The target was the Internal (Core) protein.

Target sequence: MYIRKATEPDVHYFLWHLSADDVNECKANYGSTVGLSERLLKHLSPSSVVLTNGVGEVFAYGGNQGDNVWFLTSGLVYNLGPKEKREFIKRISEYRDLMLDQYGTIWNYVWSGNKSHIKFLKLLGAKFHDDWTISPVTGERFQLFTISKEVNRVRAN

Starting minibinder sequence: SKRSDDDERRERVRRREDMLELARDVLDVLERRYPHHPEIRRIVKRMRRIVDEAEAVIKDNDGFNELVDILNALMSKIRPLLKKL

Modelled complex:
């Protein structure tokens, strides 16, 4: 698996396989998935990336606007064996470290109901803060998280 | 438990509804962005019919899953067409 610049075909393919948890988060934010494809195409920029393999499968789609970093996950990740899941985590961790080298601290908001994503963010070293936003459409709550260089230090096993 | 089984069935149907809603959104965008590509248009038109069929059998696990497998195969056919630009 490797990270490369995203292209428009990647966005179409990725959305076709969007994870159920990220579908639910989209609904928590916007009330439905209507218009999601156009919104993600509008976010396609020179800094947009995909995590892919040698046969063109797309497992994650993400990017940044400065220190505001975001990633979405494909449902294809659920079919990965243990070795491939470790490689997925490794590549996302490398991207995190690249962003931390540039910005020091990165951040986003996560839907409080997206338990799998919150667990993954904690694995990546995220800290969660008492800073919330509310979707004006749904009333659902989104929580601020940050990841900083201090959290990336190797822990004793 | 009976309540746990009913919750699982409702959640499964909801996930299938969400899948089909997102599928229609993707197909709508493909049609709008590639209106003059006859092969993409033909495949998208076939996929829309299969999405409608999948909705009609949304509670039939085997029927729904078979139609989703066909949809995934058709989407895989679209991917190289998009790369040829």
């Amino acid at each position: 698996m490797y990270i490369r610049k995203a292209t428009e075909p990647d966005v179409h393919y990725f959305l076709w396989h969007l994870s159920a948890d990220d579908v639910n988060e989209c609904k928590a934010n916007y009330g439905s998935t209507v218009g999601l494809s156009e919104r993600l195409l509008k976010h396609l920029s020179p800094s947009s990336v995909v995590l892919t393999n040698g046969v063109g499968e797309v497992f994650a789609y993400g990017g940044n606007q400065g220190d505001n970093v975001w990633f979405l996950t494909s449902g294809l990740v659920y079919n990965l064996g243990p070795k491939e899941k470790r490689e997925f985590i490794k590549r996302i961790s490398e991207y995190r470290d690249l962003m931390l080298d540039q910005y020091g601290t990165i951040w986003n908001y996560v839907w409080s109901g997206n338990k799998s994503h919150i667990k993954f963010l904690k694995l990546l070293g995220a800290k969660f803060h008492d800073d919330w936003t509310i979707s004006p459409v749904t009333g659902e709550r989104f929580q601020l998280f940050t990841i900083s260089k201090e959290v990336n230090r190797v822990r004793a096993n | 438990s009976k309540r746990s089984d009913d919750d699982e069935r409702r959640e499964r149907v909801r996930r299938r509804e969400d899948m089909l809603e997102l599928a229609r959104d993707v197909l709508d965008v493909l049609e709008r962005r590639y209106p003059h590509h006859p092969e993409i248009r033909r495949i998208v038109k076939r996929m829309r019919r299969i999405v409608d069929e999948a909705e009609a059998v949304i509670k039939d696990n085997d029927g729904f899953n078979e139609l989703v497998d066909i949809l995934n195969a058709l989407m895989s056919k679209i991917r190289p067409l998009l790369k040829k630009l």

All structures and binding outcomes described here were computed predictions rather than measurements.

The M47→L/M75→I mutant's predicted engagement with the target faded sharply relative to the starting design, which served as the template. Binder M47, in helix 2, had rested against target W16, and M75, in helix 3, against target H12 and W16. The mutant could not be placed reliably, so its contacts were unknown. Branched side chains may have fitted around the tryptophan less well than flexible methionines.

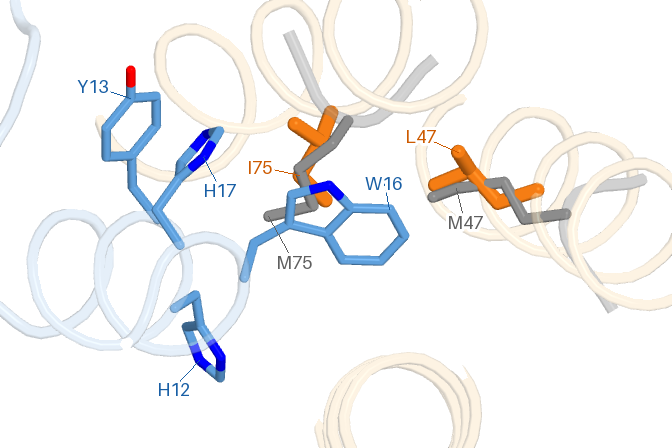
M47→L and M75→I near target H12, Y13, W16 and H17, with old side chains in gray, new ones in orange and target residues in blue. In every panel, a dashed line is a polar contact in that particular model; the text goes by what most predictions agree on, which may be fewer bonds.

For the binder carrying R15→K/M47→E, predicted association was strongly disfavored relative to the template. K15, in helix 1, settled against target A20, which the arginine had only grazed. E47 still met target W16, but put a carboxylate beside the indole ring, probably a costly substitute for a nonpolar side chain. Binder M75 also lost contact with target H12, and binder R79 stopped packing against target G56.

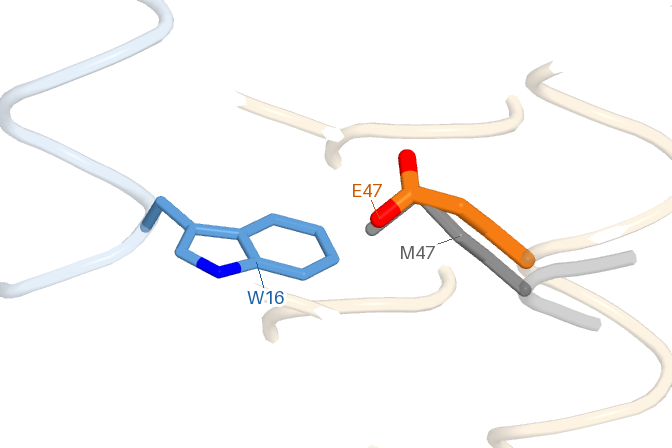
M47→E beside target W16.

The binding outlook computed for E21→I/N72→F was strongly negative. In the template, E21 in helix 1 hydrogen-bonded to target T33, and N72 in helix 3 to target W16. Neither hydrophobic replacement could form such a side-chain bond, a plausible cause of the decline, although the modelled complex was too uncertain to show what happened.

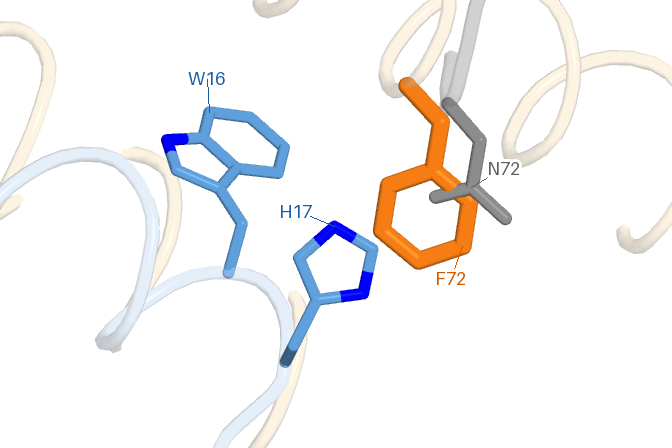
N72→F near target W16 and H17.

Taken as a pair, R14→G/M75→L appeared to disfavor binding heavily in the prediction. G14 gave up a marginal contact with target K27, while L75 kept target H12 and W16 and added Y13. Helix 1 gained some packing, but binder D18 no longer packed on target K27, L22 left target L18, and D25 lost its bond to the target G35 backbone. Glycine may have loosened the helix, or leucine may have altered its seating.

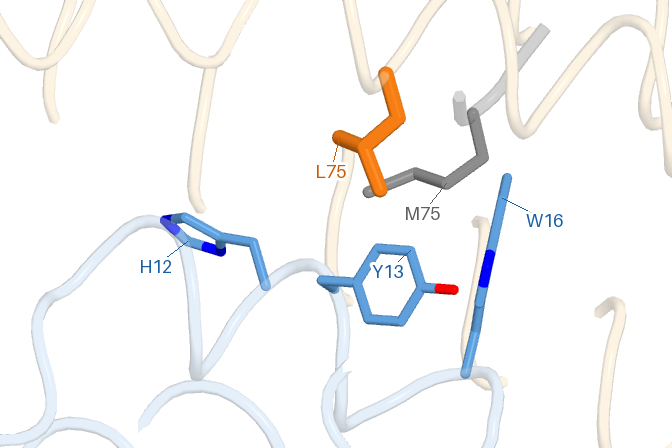
M75→L with target H12, Y13 and W16.

Introducing D18→E/E21→D gave much looser predicted binding. Both helix 1 positions kept their charge but changed length. The longer E18 retained the salt bridge to target K27 without the packing on V23 and K27, and the shorter D21 lost the hydrogen bond to target T33. Binder D25 also let go of the target G35 backbone. Reach, as well as charge, seemed to matter here.

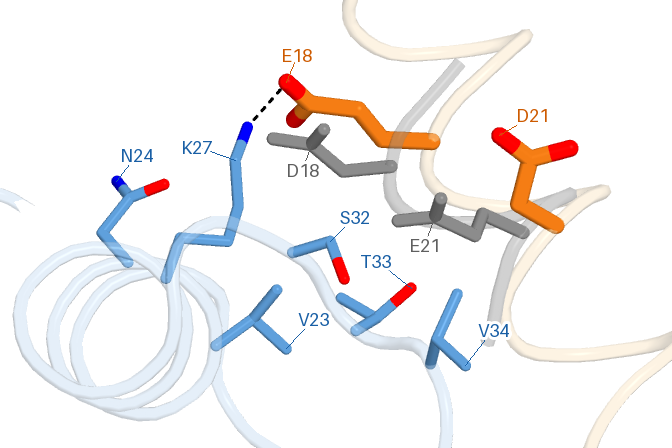
D18→E and E21→D with target V23, K27, T33 and neighboring residues.

The V29→S/L30→I mutant's predicted engagement intensified greatly, and it became the template. In helix 1, V29 had leaned on the polar target residues S37 and E38. S29 instead hydrogen-bonded to target H12 and E38, suggesting that a small hydroxyl suited these surroundings better. I30 packed on target H12 as leucine had. Binder E21 gained packing on target V34 and binder V26 on H12, while helix 3 lost some packing on target H12 and G56.

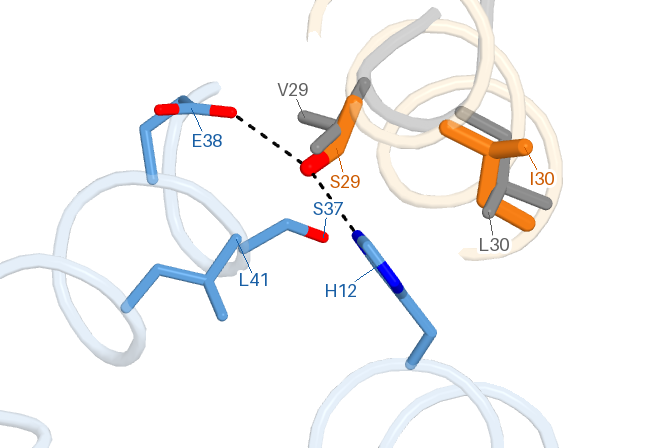
V29→S and L30→I with target H12, S37, E38 and L41.

With R14→Y/L22→T, modelled association was far less favorable than for the new template. Y14 found no lasting partner. Binder L22 had packed on target L18 and T33, whereas the smaller, more polar threonine only brushed target L15, V23 and T33, probably underfilling a largely hydrophobic patch. Binder E21 lost its contacts with target V34 and the T33 backbone, and binder Y34 its bond to target E8.

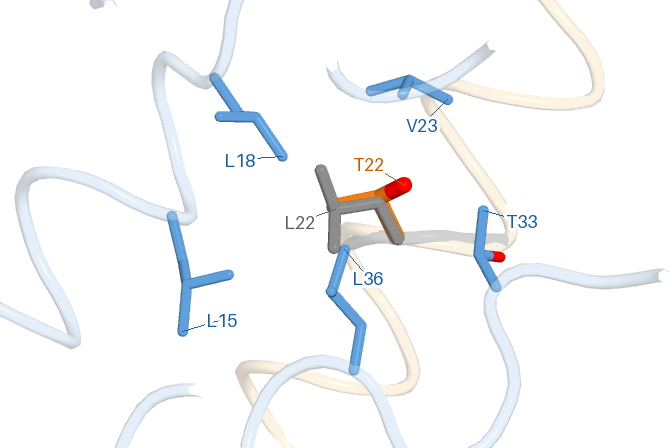
L22→T with target L15, L18, V23, T33 and L36.

For Y34→R/M47→L, the predicted binding outlook was negative. R34, in the loop after helix 1, replaced a hydrogen bond to target E8 with a salt bridge, and L47 still lay against target W16. Binder E21 lost its bond to the target T33 backbone. The local contacts offered no clear explanation, although this mutant, like the earlier ones, declined with M47 replaced.

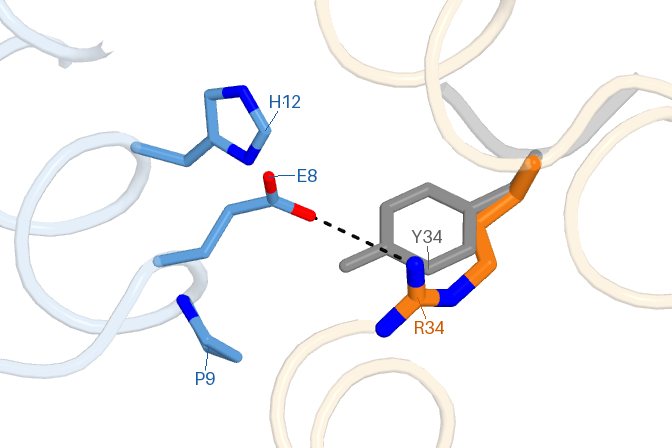
Y34→R with target E8, P9 and H12.

Together, L71→W/R79→M appeared to weigh heavily against predicted binding. Both sites lay in helix 3, and W71 packed on target W16 as leucine had. R79 had formed a salt bridge with target D10, bonded to the G56 backbone and packed on Y13, despite the like charge of target R4 nearby. M79 offered only packing, on target P9 and Y13. New contacts with target W16 and S37 apparently did not offset these lost polar bonds and the reduced contact of binder D18 and E21.

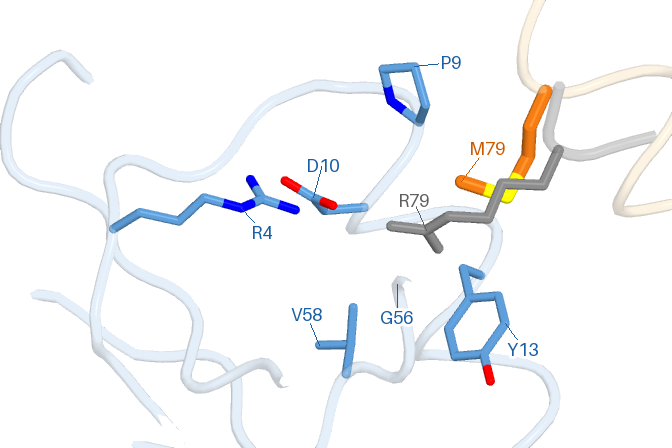
R79→M with target R4, P9, D10, Y13, G56 and V58.

When R14→K/D25→S was introduced, computed binding became much looser. K14 placed a positive charge near target K27. Binder D25, in helix 1, had hydrogen-bonded to the backbone of target G35, L36 and S37 and to the S37 side chain, an arrangement typical of a carboxylate capping the start of a helix. Serine kept only glancing contacts, probably lacking the necessary reach and charge. Binder E21 also lost contacts, and S29 lost its bond to target H12.

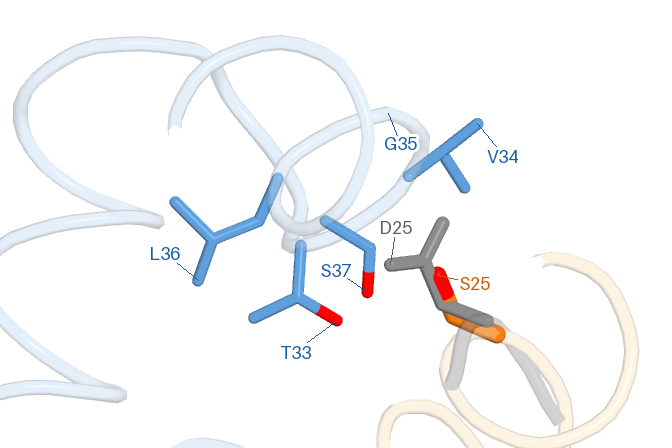
D25→S with target residues T33 to S37.

The S4→T/L82→M mutant's predicted engagement remained about steady, and the template was kept. Position 4, early in helix 1, made no persistent target contact with either residue. M82, in helix 3, preserved the packing on target P9 and extended it to H12, so this additional nonpolar contact came with no evident benefit.

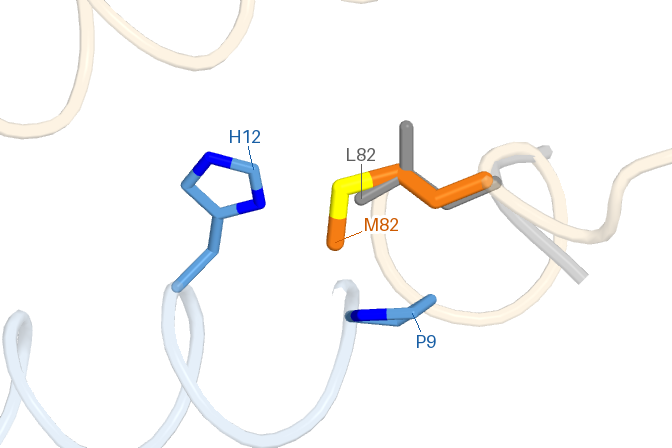
L82→M with target P9 and H12.

For the binder carrying L71→Y/R79→N, predicted association fell far below that of the template. Y71 stayed against target W16, but the short, neutral N79 packed only on target P9, giving up D10, Y13 and G56. Helix 1 gained packing on target L15, W16 and A20 while losing contacts at K27, T33 and V34. As with L71→W/R79→M, loss of the arginine was a plausible cause, but so was crowding by an aromatic ring at position 71.

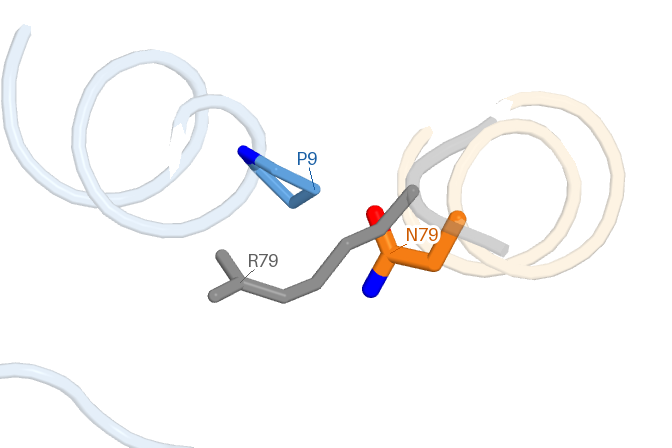
R79→N near target P9, with the old binder superimposed on the new pose.

The modelled binding outlook for L22→F/L27→M was strongly negative. F22 spread beyond target L18 and T33 to L15, V23 and L36, while M27, also in helix 1, scarcely reached target W16, where leucine had packed. Binder R33 and R79 gained packing on target H12 and G56, respectively, but binder D18 left target V23 and E21 lost its hydrogen bonds to target T33. The bulky ring may have displaced these neighbors.

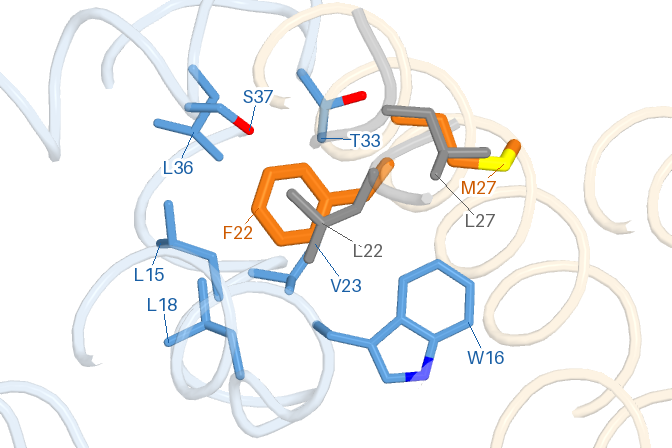
L22→F and L27→M with target L15, W16, L18, V23, T33 and L36.

In combination, R15→K/L22→F appeared to disfavor predicted binding by a wide margin. K15 formed a salt bridge with target D21, and F22 made the same broad contacts as before. Binder D18 again lost target V23, and binder E21 its bonds to target T33. Because this recurred with L27 intact, phenylalanine was the likely cause. Given the threonine result, position 22 seemed to need a hydrophobic side chain of intermediate size.

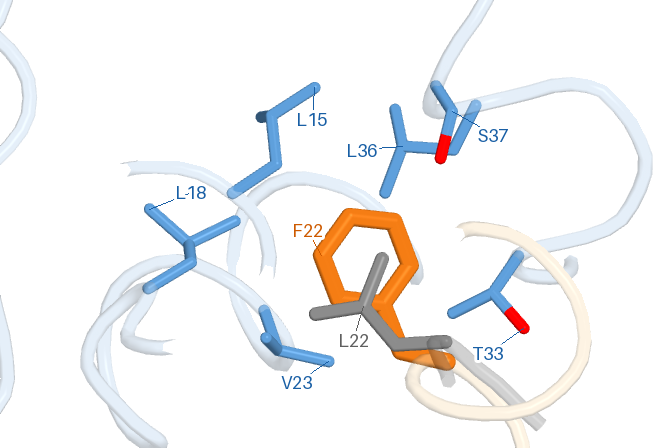
L22→F with target L15, L18, V23, T33, L36 and S37.

Introducing S29→V/I58→V loosened predicted binding. The restored valine packed on target S37 but could not hydrogen-bond to H12 or E38. Binder E21 lost its hold on target T33 and V34, although R79 and L82 regained packing on target G56 and H12, respectively. Since loop position 58 had no stable target contact in either form, the result suggested that serine had contributed to the earlier V29→S/L30→I gain.

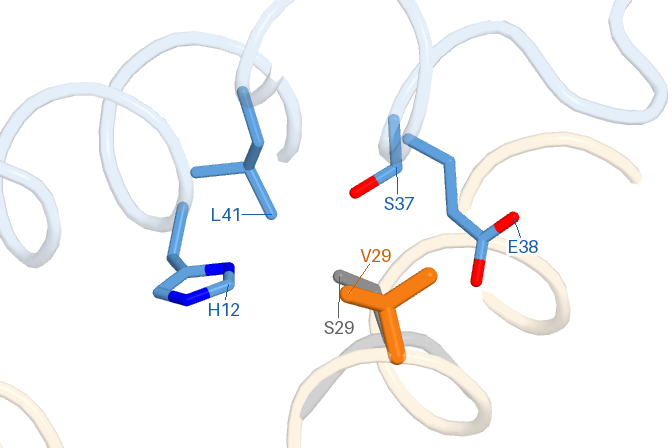
S29→V with target H12, S37, E38 and L41.

The S76→D/L82→Q mutant's predicted engagement intensified, and it became the template. In helix 3, D76 made slight contact with target Y13, where serine had made no lasting contact. Q82 kept the packing on target P9 and added a hydrogen bond to H12. Methionine had reached the same histidine without evident benefit, so the polar amide was a plausible source of the gain, although a contribution from D76 could not be excluded.

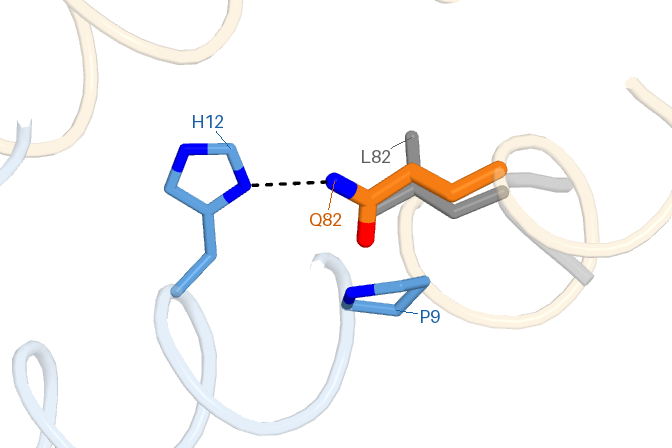
L82→Q with target P9 and H12.

The best design overall carried V29→S/L30→I/S76→D/L82→Q. It was predicted to bind far better than the starting design, with a confidently modelled interface.

Final sequence: SKRSDDDERRERVRRREDMLELARDVLDSIERRYPHHPEIRRIVKRMRRIVDEAEAVIKDNDGFNELVDILNALMDKIRPLQKKL

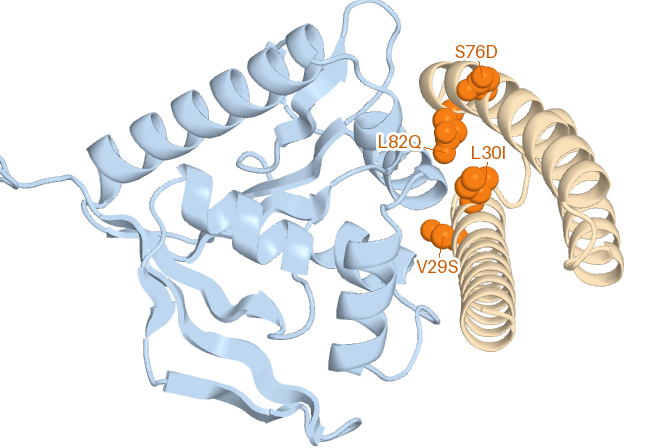
The whole final complex, with the target in pale blue, the binder in pale orange and side chains that differ from the start as orange spheres.

The predictions favored a nonpolar core ringed by closely fitted polar contacts, although the paired mutations left individual preferences uncertain. Target W16 was enclosed by binder A23, V26, L27, M47, L71 and M75, with a hydrogen bond from N72. Binder L22 supplied a medium-sized hydrophobic side chain against target L18 and T33. Around target H12, the favored arrangement combined packing from V26 and I30 with hydrogen bonds from a small hydroxyl at 29, which also reached target E38, and an amide at 82.

The favored binder also placed acids of particular lengths along helix 1: D18 against target K27, E21 at target T33 and D25 at the target G35 to S37 backbone. Long basic side chains met the target's acids, with R33 at E8 and E38, and R79 at D10. The predictions argued against replacing the methionines beside target W16, adding charge or aromatic bulk there, shrinking or enlarging binder L22, shortening E21 or D25, and removing R79. Added packing did not reliably improve predicted binding, particularly when existing hydrogen bonds were lost.